# Substitutions in a minibinder against an HTH iclR-type domain-containing protein

The target was an HTH iclR-type domain-containing protein from unclassified Candidatus Rokubacteria, or possibly one domain of it.

Target sequence: MDDWWGEVEREVLACLEGRRAVPVSDVAKRLGVSESAAASLLALLAGEGKVRICAVERPTSAARRPE

Starting binder, the first template: SRLRDNIKFLAKLLRKYVNSSDADEVKEEALELADELGEAESAEEAIEILEEILDEVKDYPKLFDEIKAMKKLFTRWVDRNA

Co-folded model of the target and the binder:
């Protein structure tokens, strides 16, 4: 497969290799794009049935209070 | 050709992002540019049109960032297949 979208799909699936789930930030780093752009790309792939979005969380980088 | 098919798919995804965005003021112009993108005959022409689209949507940060990422990933693919 040598299509540009196929390469995007393969890079995303490689992030998941050996893992149940990964944070969007790992996908963003792998692709070299922002987290916002990675989230949008993942939504497209989920609509194609290639991945499943399984979790959300509060941002850990914002105003987090130590305990 | 493989290249032209990949450019047409790029244009299709770009239209999807534009249509789902809040960029109503520039949507018609951005879609016209996406149609021009779909008719590009070279990677260089496609990238030039992507830059025009980015300039058109520059005031819509989410859409701008999505299209910038698509340009980056498409350009990387072109470089790998040159």
């Amino acid at each position: 497969m040598d299509d540009w979208w196929g390469e995007v799909e393969r890079e995303v699936l490689a992030c998941l290799e050996g893992r149940r789930a990964v944070p969007v930030s790992d996908v963003a780093k792998r692709l070299g794009v922002s987290e916002s752009a990675a989230a949008s790309l993942l939504a497209l792939l989920a609509g194609e049935g290639k991945v499943r979005i399984c979790a959300v969380e509060r941002p850990t980088s914002a105003a987090r209070r130590p305990e | 050709s493989r290249l032209r098919d990949n450019i047409k798919f790029l244009a299709k995804l770009l239209r999807k992002y534009v249509n789902s965005s809040d960029a109503d003021e520039v949507k018609e112009e951005a879609l016209e540019l996406a149609d021009e993108l779909g008719e590009a005959e070279s990677a260089e022409e496609a990238i030039e049109i992507l830059e025009e689209i980015l300039d058109e949507v520059k005031d819509y940060p989410k859409l701008f960032d999505e299209i910038k990422a698509m340009k980056k990933l498409f350009t990387r693919w072109v470089d790998r297949n040159a």

All structures and effects on binding described here were computed, and none was measured.

## N6R

N6R, in binder helix 1, was strongly disfavored by the calculation. N6 had fitted against target D3 and W4, hydrogen bonding to D3 and to the W4 backbone, while its own backbone also bonded to W4. The variant could not be placed reliably on the target. A long arginine probably could not reproduce the close polar fit of the small amide.

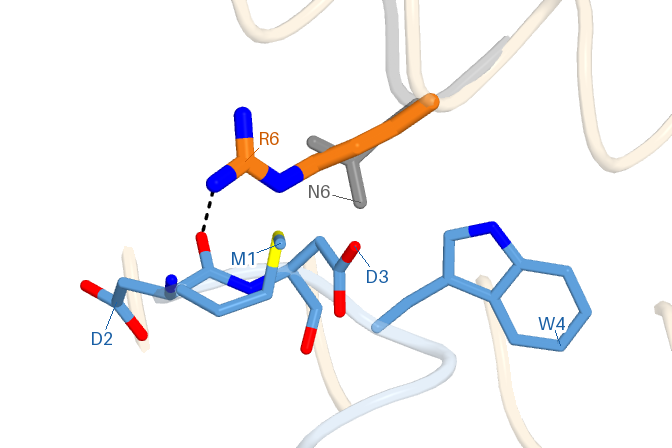
N6R beside target M1, D2, D3 and W4, with the old side chain in gray, the new one in orange and target residues in blue. These views use one predicted model apiece and draw its polar contacts as dashes; a bond that most other predictions lack is treated as absent in the text.

## N6S+E32R+E51D

The variant N6S+E32R+E51D ranked worse than the template. Binder S6 still touched target W4 and bonded to it through its own backbone, but the hydrogen bonds from this position to D3 and the W4 backbone were gone. Binder W77 gained a bond to the target D3 backbone. Positions 32 and 51, in binder helices 2 and 3, had no lasting target contact before or after. That made N6S the likeliest cause, although it was not tested alone.

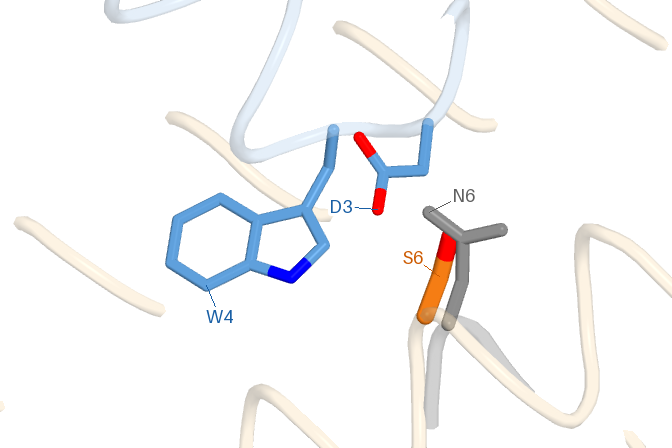
N6S with target D3 and W4.

## L10Y+E66K+K72W

Together, L10Y+E66K+K72W were predicted to diminish binding sharply. In the template, L10 of helix 1 lay against target W4, while E66 and K72 of helix 4 hydrogen bonded to target S40 and the G32 backbone, respectively. No dependable complex emerged for the variant. Added bulk or the charge reversal could have been responsible, but their effects could not be separated.

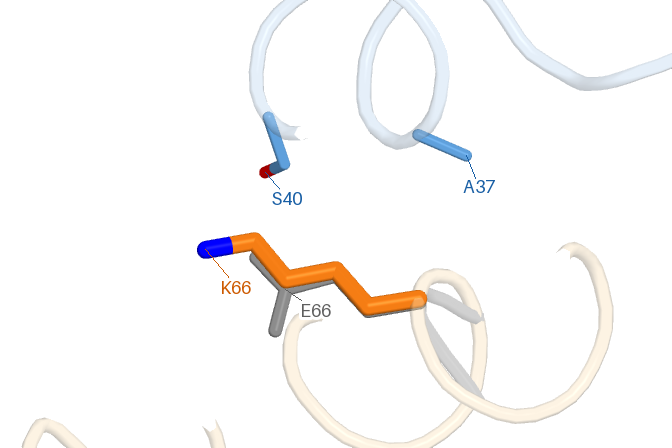
E66K with target A37 and S40, the variant overlaid on the template's pose.

## E66D

E66D, in binder helix 4, was predicted to boost binding. Aspartate kept the hydrogen bond to target S40 while giving up the glutamate's packing against it, and binder K62 gained a hydrogen bond to the same serine. The shorter acid may have presented its carboxylate with less flexibility to lose on binding. This variant became the template.

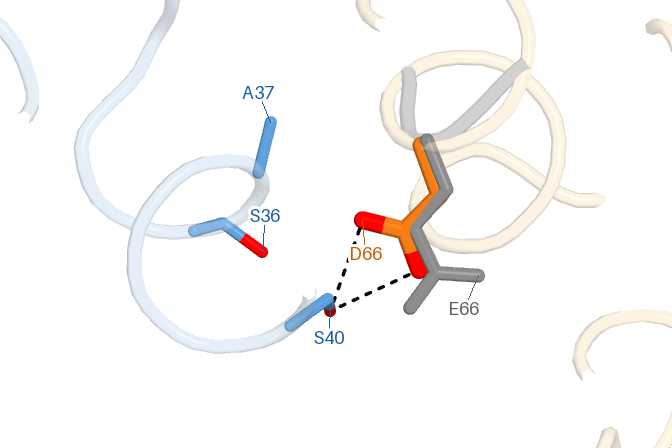
E66D near target S36, A37 and S40.

## R80F

With R80F in helix 4, the binder was predicted to bind more weakly. R80 had formed a salt bridge with target E7, which the phenylalanine only grazed. Binder R76 traded its hydrogen bond to the target L31 backbone for a salt bridge with E11, and binder K16 settled against target L44. These gains apparently did not make up for removing a positive charge beside an acidic patch.

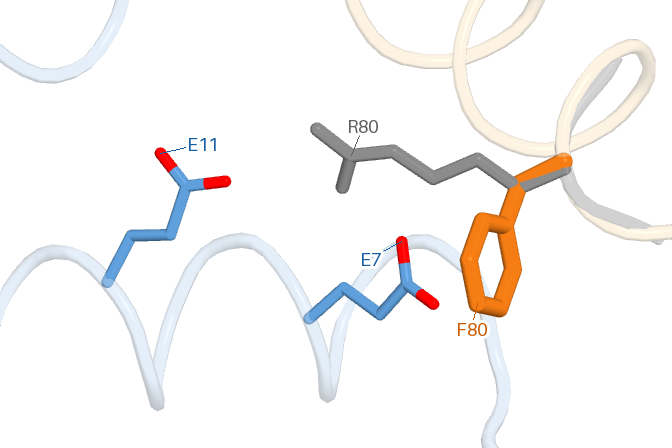
R80F with target E7 and E11.

## R2P+F9M+R76N

R2P+F9M+R76N ranked far worse than the template. In binder helix 1, R2 had hydrogen bonded to the backbones of target M1 and D2, and F9 had rested on W4 and W5. In helix 4, R76 had bonded to the target L31 backbone. The variant's binding mode was too uncertain to interpret. Losing the arginines' long hydrogen-bonding side chains was one plausible cause, but no single substitution could be blamed.

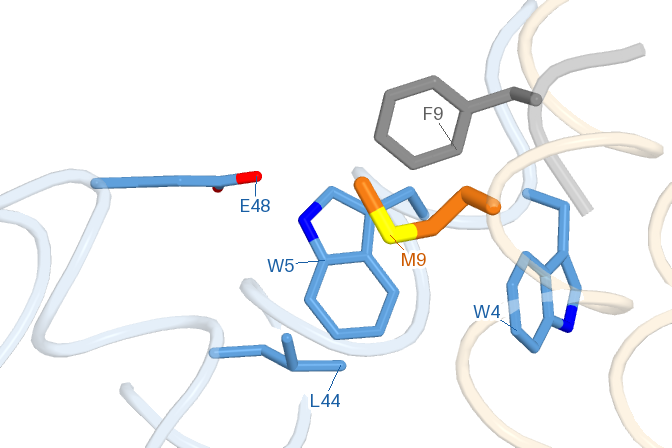
F9M with target W4, W5, L44 and E48.

## R80Y

The calculation disfavored R80Y. The salt bridge to target E7 disappeared, and tyrosine found no stable contact in its place. Binder R76 again switched from the target L31 backbone to E11, binder W77 gained contact with target D2, and binder R2 lost its bonds to the target M1 and D2 backbones. Both aromatic replacements had now ranked worse, suggesting that the charge at position 80 mattered and that a hydroxyl could not stand in for it.

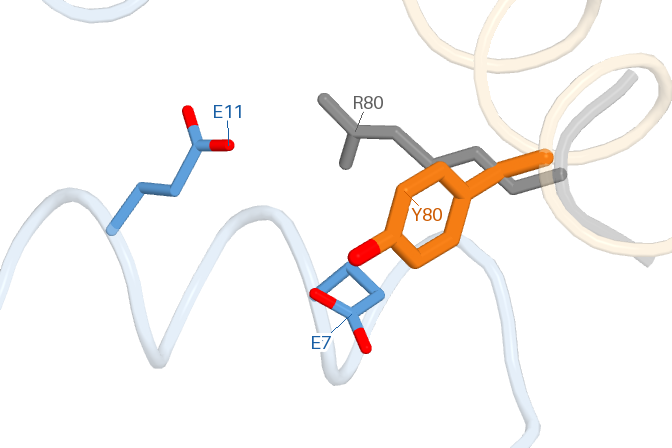
R80Y with target E7 and E11.

## L13H+D65E+F74L

L13H+D65E+F74L was predicted to be highly deleterious. L13, in binder helix 1, had touched target W4, W5 and L44, whereas histidine reached only L44. In helix 4, E65 preserved the hydrogen bond to target S34, but L74 lost the contact that F74 had made with W4. Binder L73 shifted from target V33 to L41, binder R76 gained a salt bridge with E11, and binder R2 lost its bond to the D2 backbone. Thinner hydrophobic cover for the target's tryptophans seemed the likeliest explanation, though no substitution was isolated.

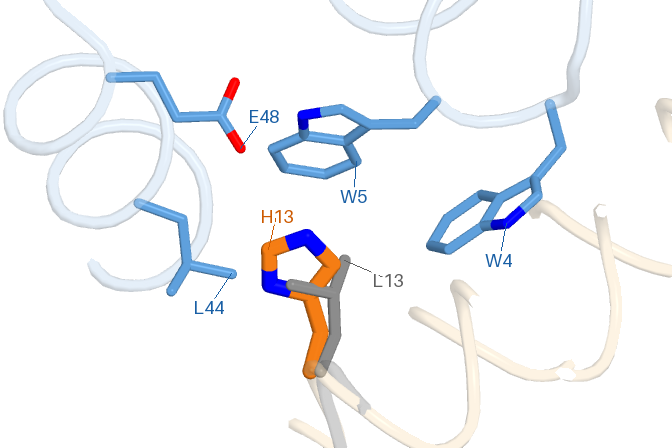
L13H with target W4, W5, L44 and E48.

## Y17F

Y17F, in binder helix 1, was predicted to be neutral, and the template was kept. Either ring lay against target S40 and L44, so the hydroxyl appeared to add little. Binder K16 gained contact with target L44, and binder R80 took over from W77 in packing against target E7.

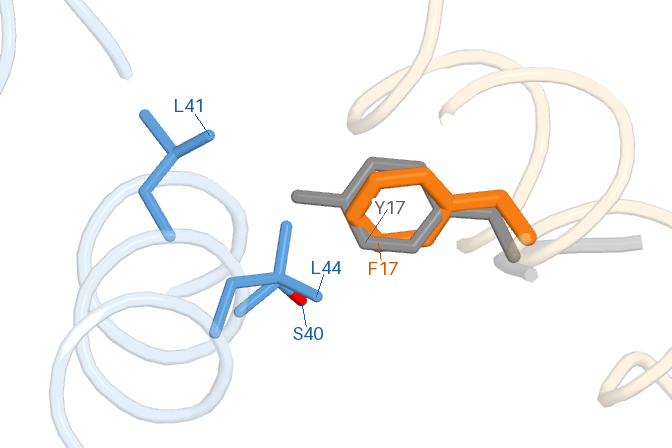
Y17F beside target S40, L41 and L44.

## L10M

L10M ranked about level with the template and was not adopted. Methionine met target W4 from binder helix 1 just as leucine had, consistent with a site that accepts nonpolar side chains of similar size. Binder R2 lost its bond to the target M1 backbone at no evident cost.

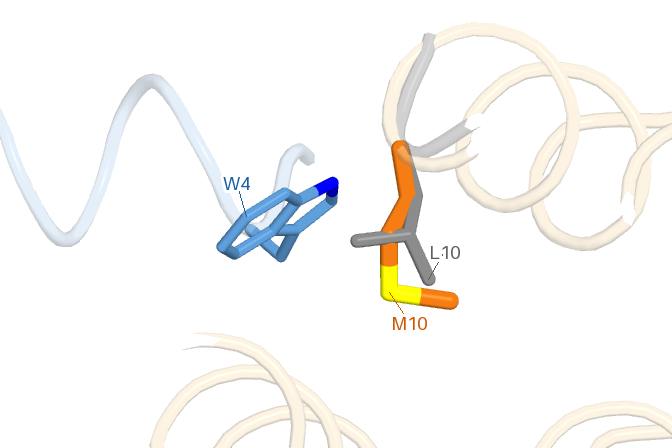
L10M with target W4.

## K16E

Predicted binding was essentially unchanged by K16E, so the template retained lysine. Both side chains, in binder helix 1, only brushed target L44, which may explain why reversing the charge mattered so little. Binder W77 picked up contact with target M1, while binder R2 lost its bond to the D2 backbone.

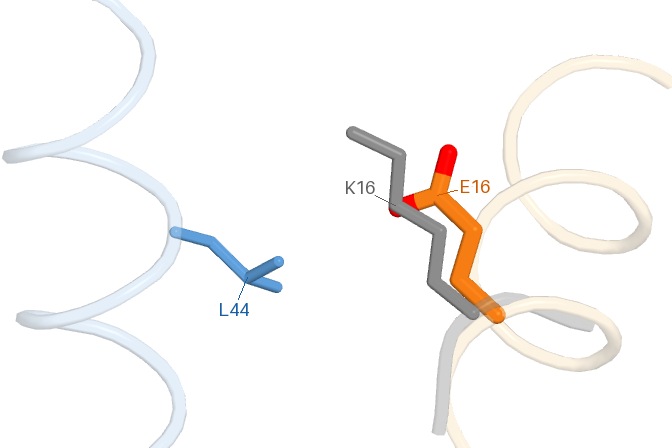
K16E near target L44.

## M70Y

M70Y, in binder helix 4, was predicted to diminish binding. Methionine had contacted target W4, and tyrosine reached W5 and L41 as well. Binder R2 lost its bond to the target D2 backbone, but that had also happened with the neutral K16E. The contacts therefore did not explain the result. A rigid ring with a polar tip may have suited this hydrophobic site less well than flexible methionine.

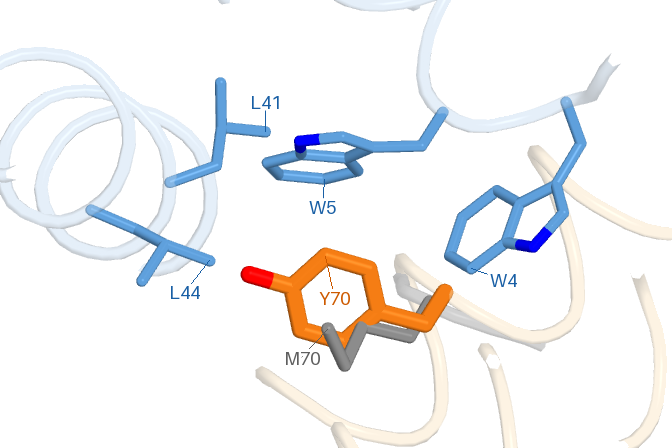
M70Y with target W4, W5, L41 and L44.

## F9I

The calculation neither favored nor disfavored F9I, and it was not carried forward. Isoleucine maintained the contacts with target W4 and W5 and added D3. Binder L13 lost touch with target L44, and binder R2 lost its bond to the M1 backbone. An aromatic ring seemed unnecessary at position 9.

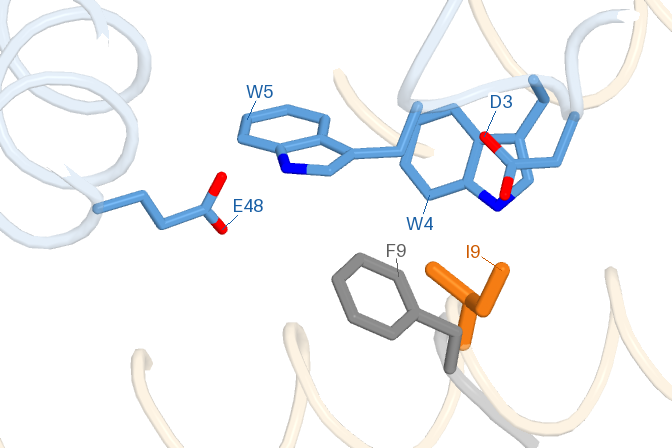
F9I with target D3, W4, W5 and E48.

## D65W

D65W, in binder helix 4, was predicted to be neutral, leaving the template as it was. The hydrogen bond to target S34 gave way to a glancing contact with A37. Binder M70 gained target L41, binder L73 lost V33, and binder R76 exchanged its bond to the L31 backbone for a salt bridge with E11. The S34 bond was apparently either dispensable or offset by these shifts.

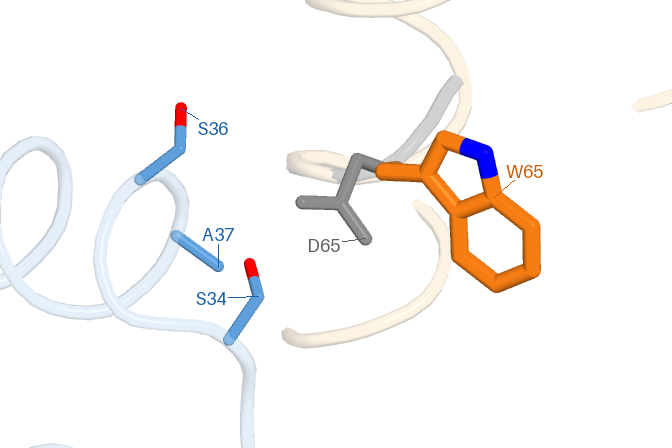
D65W near target S34, S36 and A37.

## F9V+D22N+K62V

The variant F9V+D22N+K62V was predicted to bind more tightly and became the template. Binder V9 kept contact with target W5 but not W4. Position 22, in a binder loop, made no persistent target contact in either form. In helix 4, V62 gave up the lysine's hydrogen bond to target S40 and only skimmed S36.

The gains lay elsewhere: binder K16 met target L44, and binder M70 met L41. Binder R76 formed a salt bridge with target E7 and released the L31 backbone, while binder W77 lost contact with E7. The smaller side chains may have let the helices settle differently, but the credit belonged to the combination.

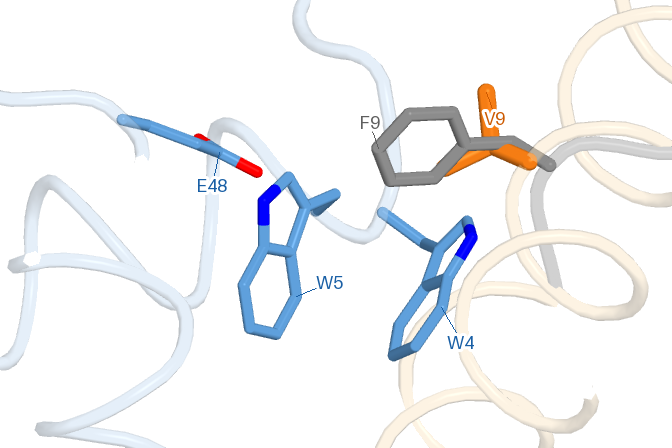
F9V with target W4, W5 and E48.

## Y17F

Repeated on the new template, Y17F again ranked about the same and was not kept. The ring still rested against target S40 and L44. Binder V9 and K72 gained packing with target W4 and G32, respectively, while binder K16 and M70 lost theirs with L44 and L41. The hydroxyl thus seemed optional in both backgrounds.

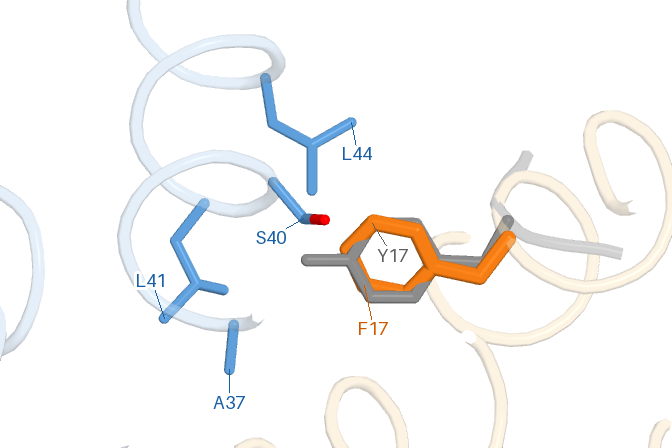
Y17F beside target A37, S40, L41 and L44.

## F9V+D22N+K62V+E66D

The best design overall carried F9V+D22N+K62V+E66D. It ranked better than the starting binder, and its interface was predicted with confidence.

Final sequence: SRLRDNIKVLAKLLRKYVNSSNADEVKEEALELADELGEAESAEEAIEILEEILDEVKDYPVLFDDIKAMKKLFTRWVDRNA

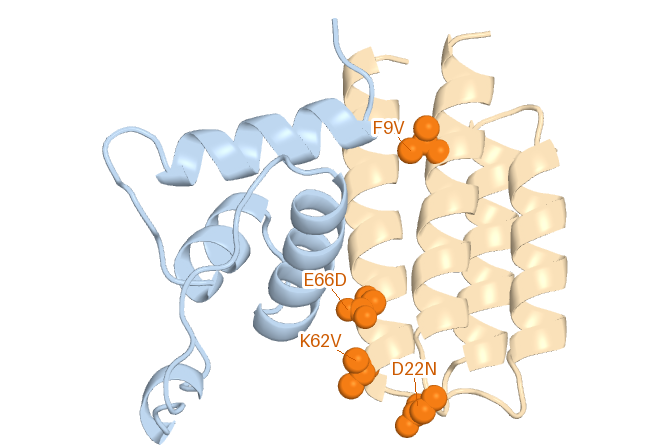
The whole final complex, with the target in pale blue, the binder in pale orange and side chains that differ from the start as orange spheres.

## What the predictions favored

The predictions favored a hydrophobic cradle for target W4, built from binder L10, L13, M70, L73, F74 and W77, with V9 and L13 covering target W5. The binder tolerated isoleucine at 9, methionine at 10 and phenylalanine at 17. Tyrosine at 70 was disfavored despite its extra contacts.

Around this core, the preferred polar residues were asparagine at binder position 6 for target D3 and W4, aspartate at 66 for target S40, and arginine at 80 for target E7. Binder positions 16 and 65 appeared more permissive, and valines at 9 and 62 with asparagine at 22 were favored as a set.

The calculations argued against arginine at binder position 6 and aromatic residues at 80. Less certainly, because the evidence came from combined substitutions, they also argued against serine at 6, reversing the charge at 66, removing the arginines at 2 and 76, and weakening the hydrophobic contacts at 13 and 74.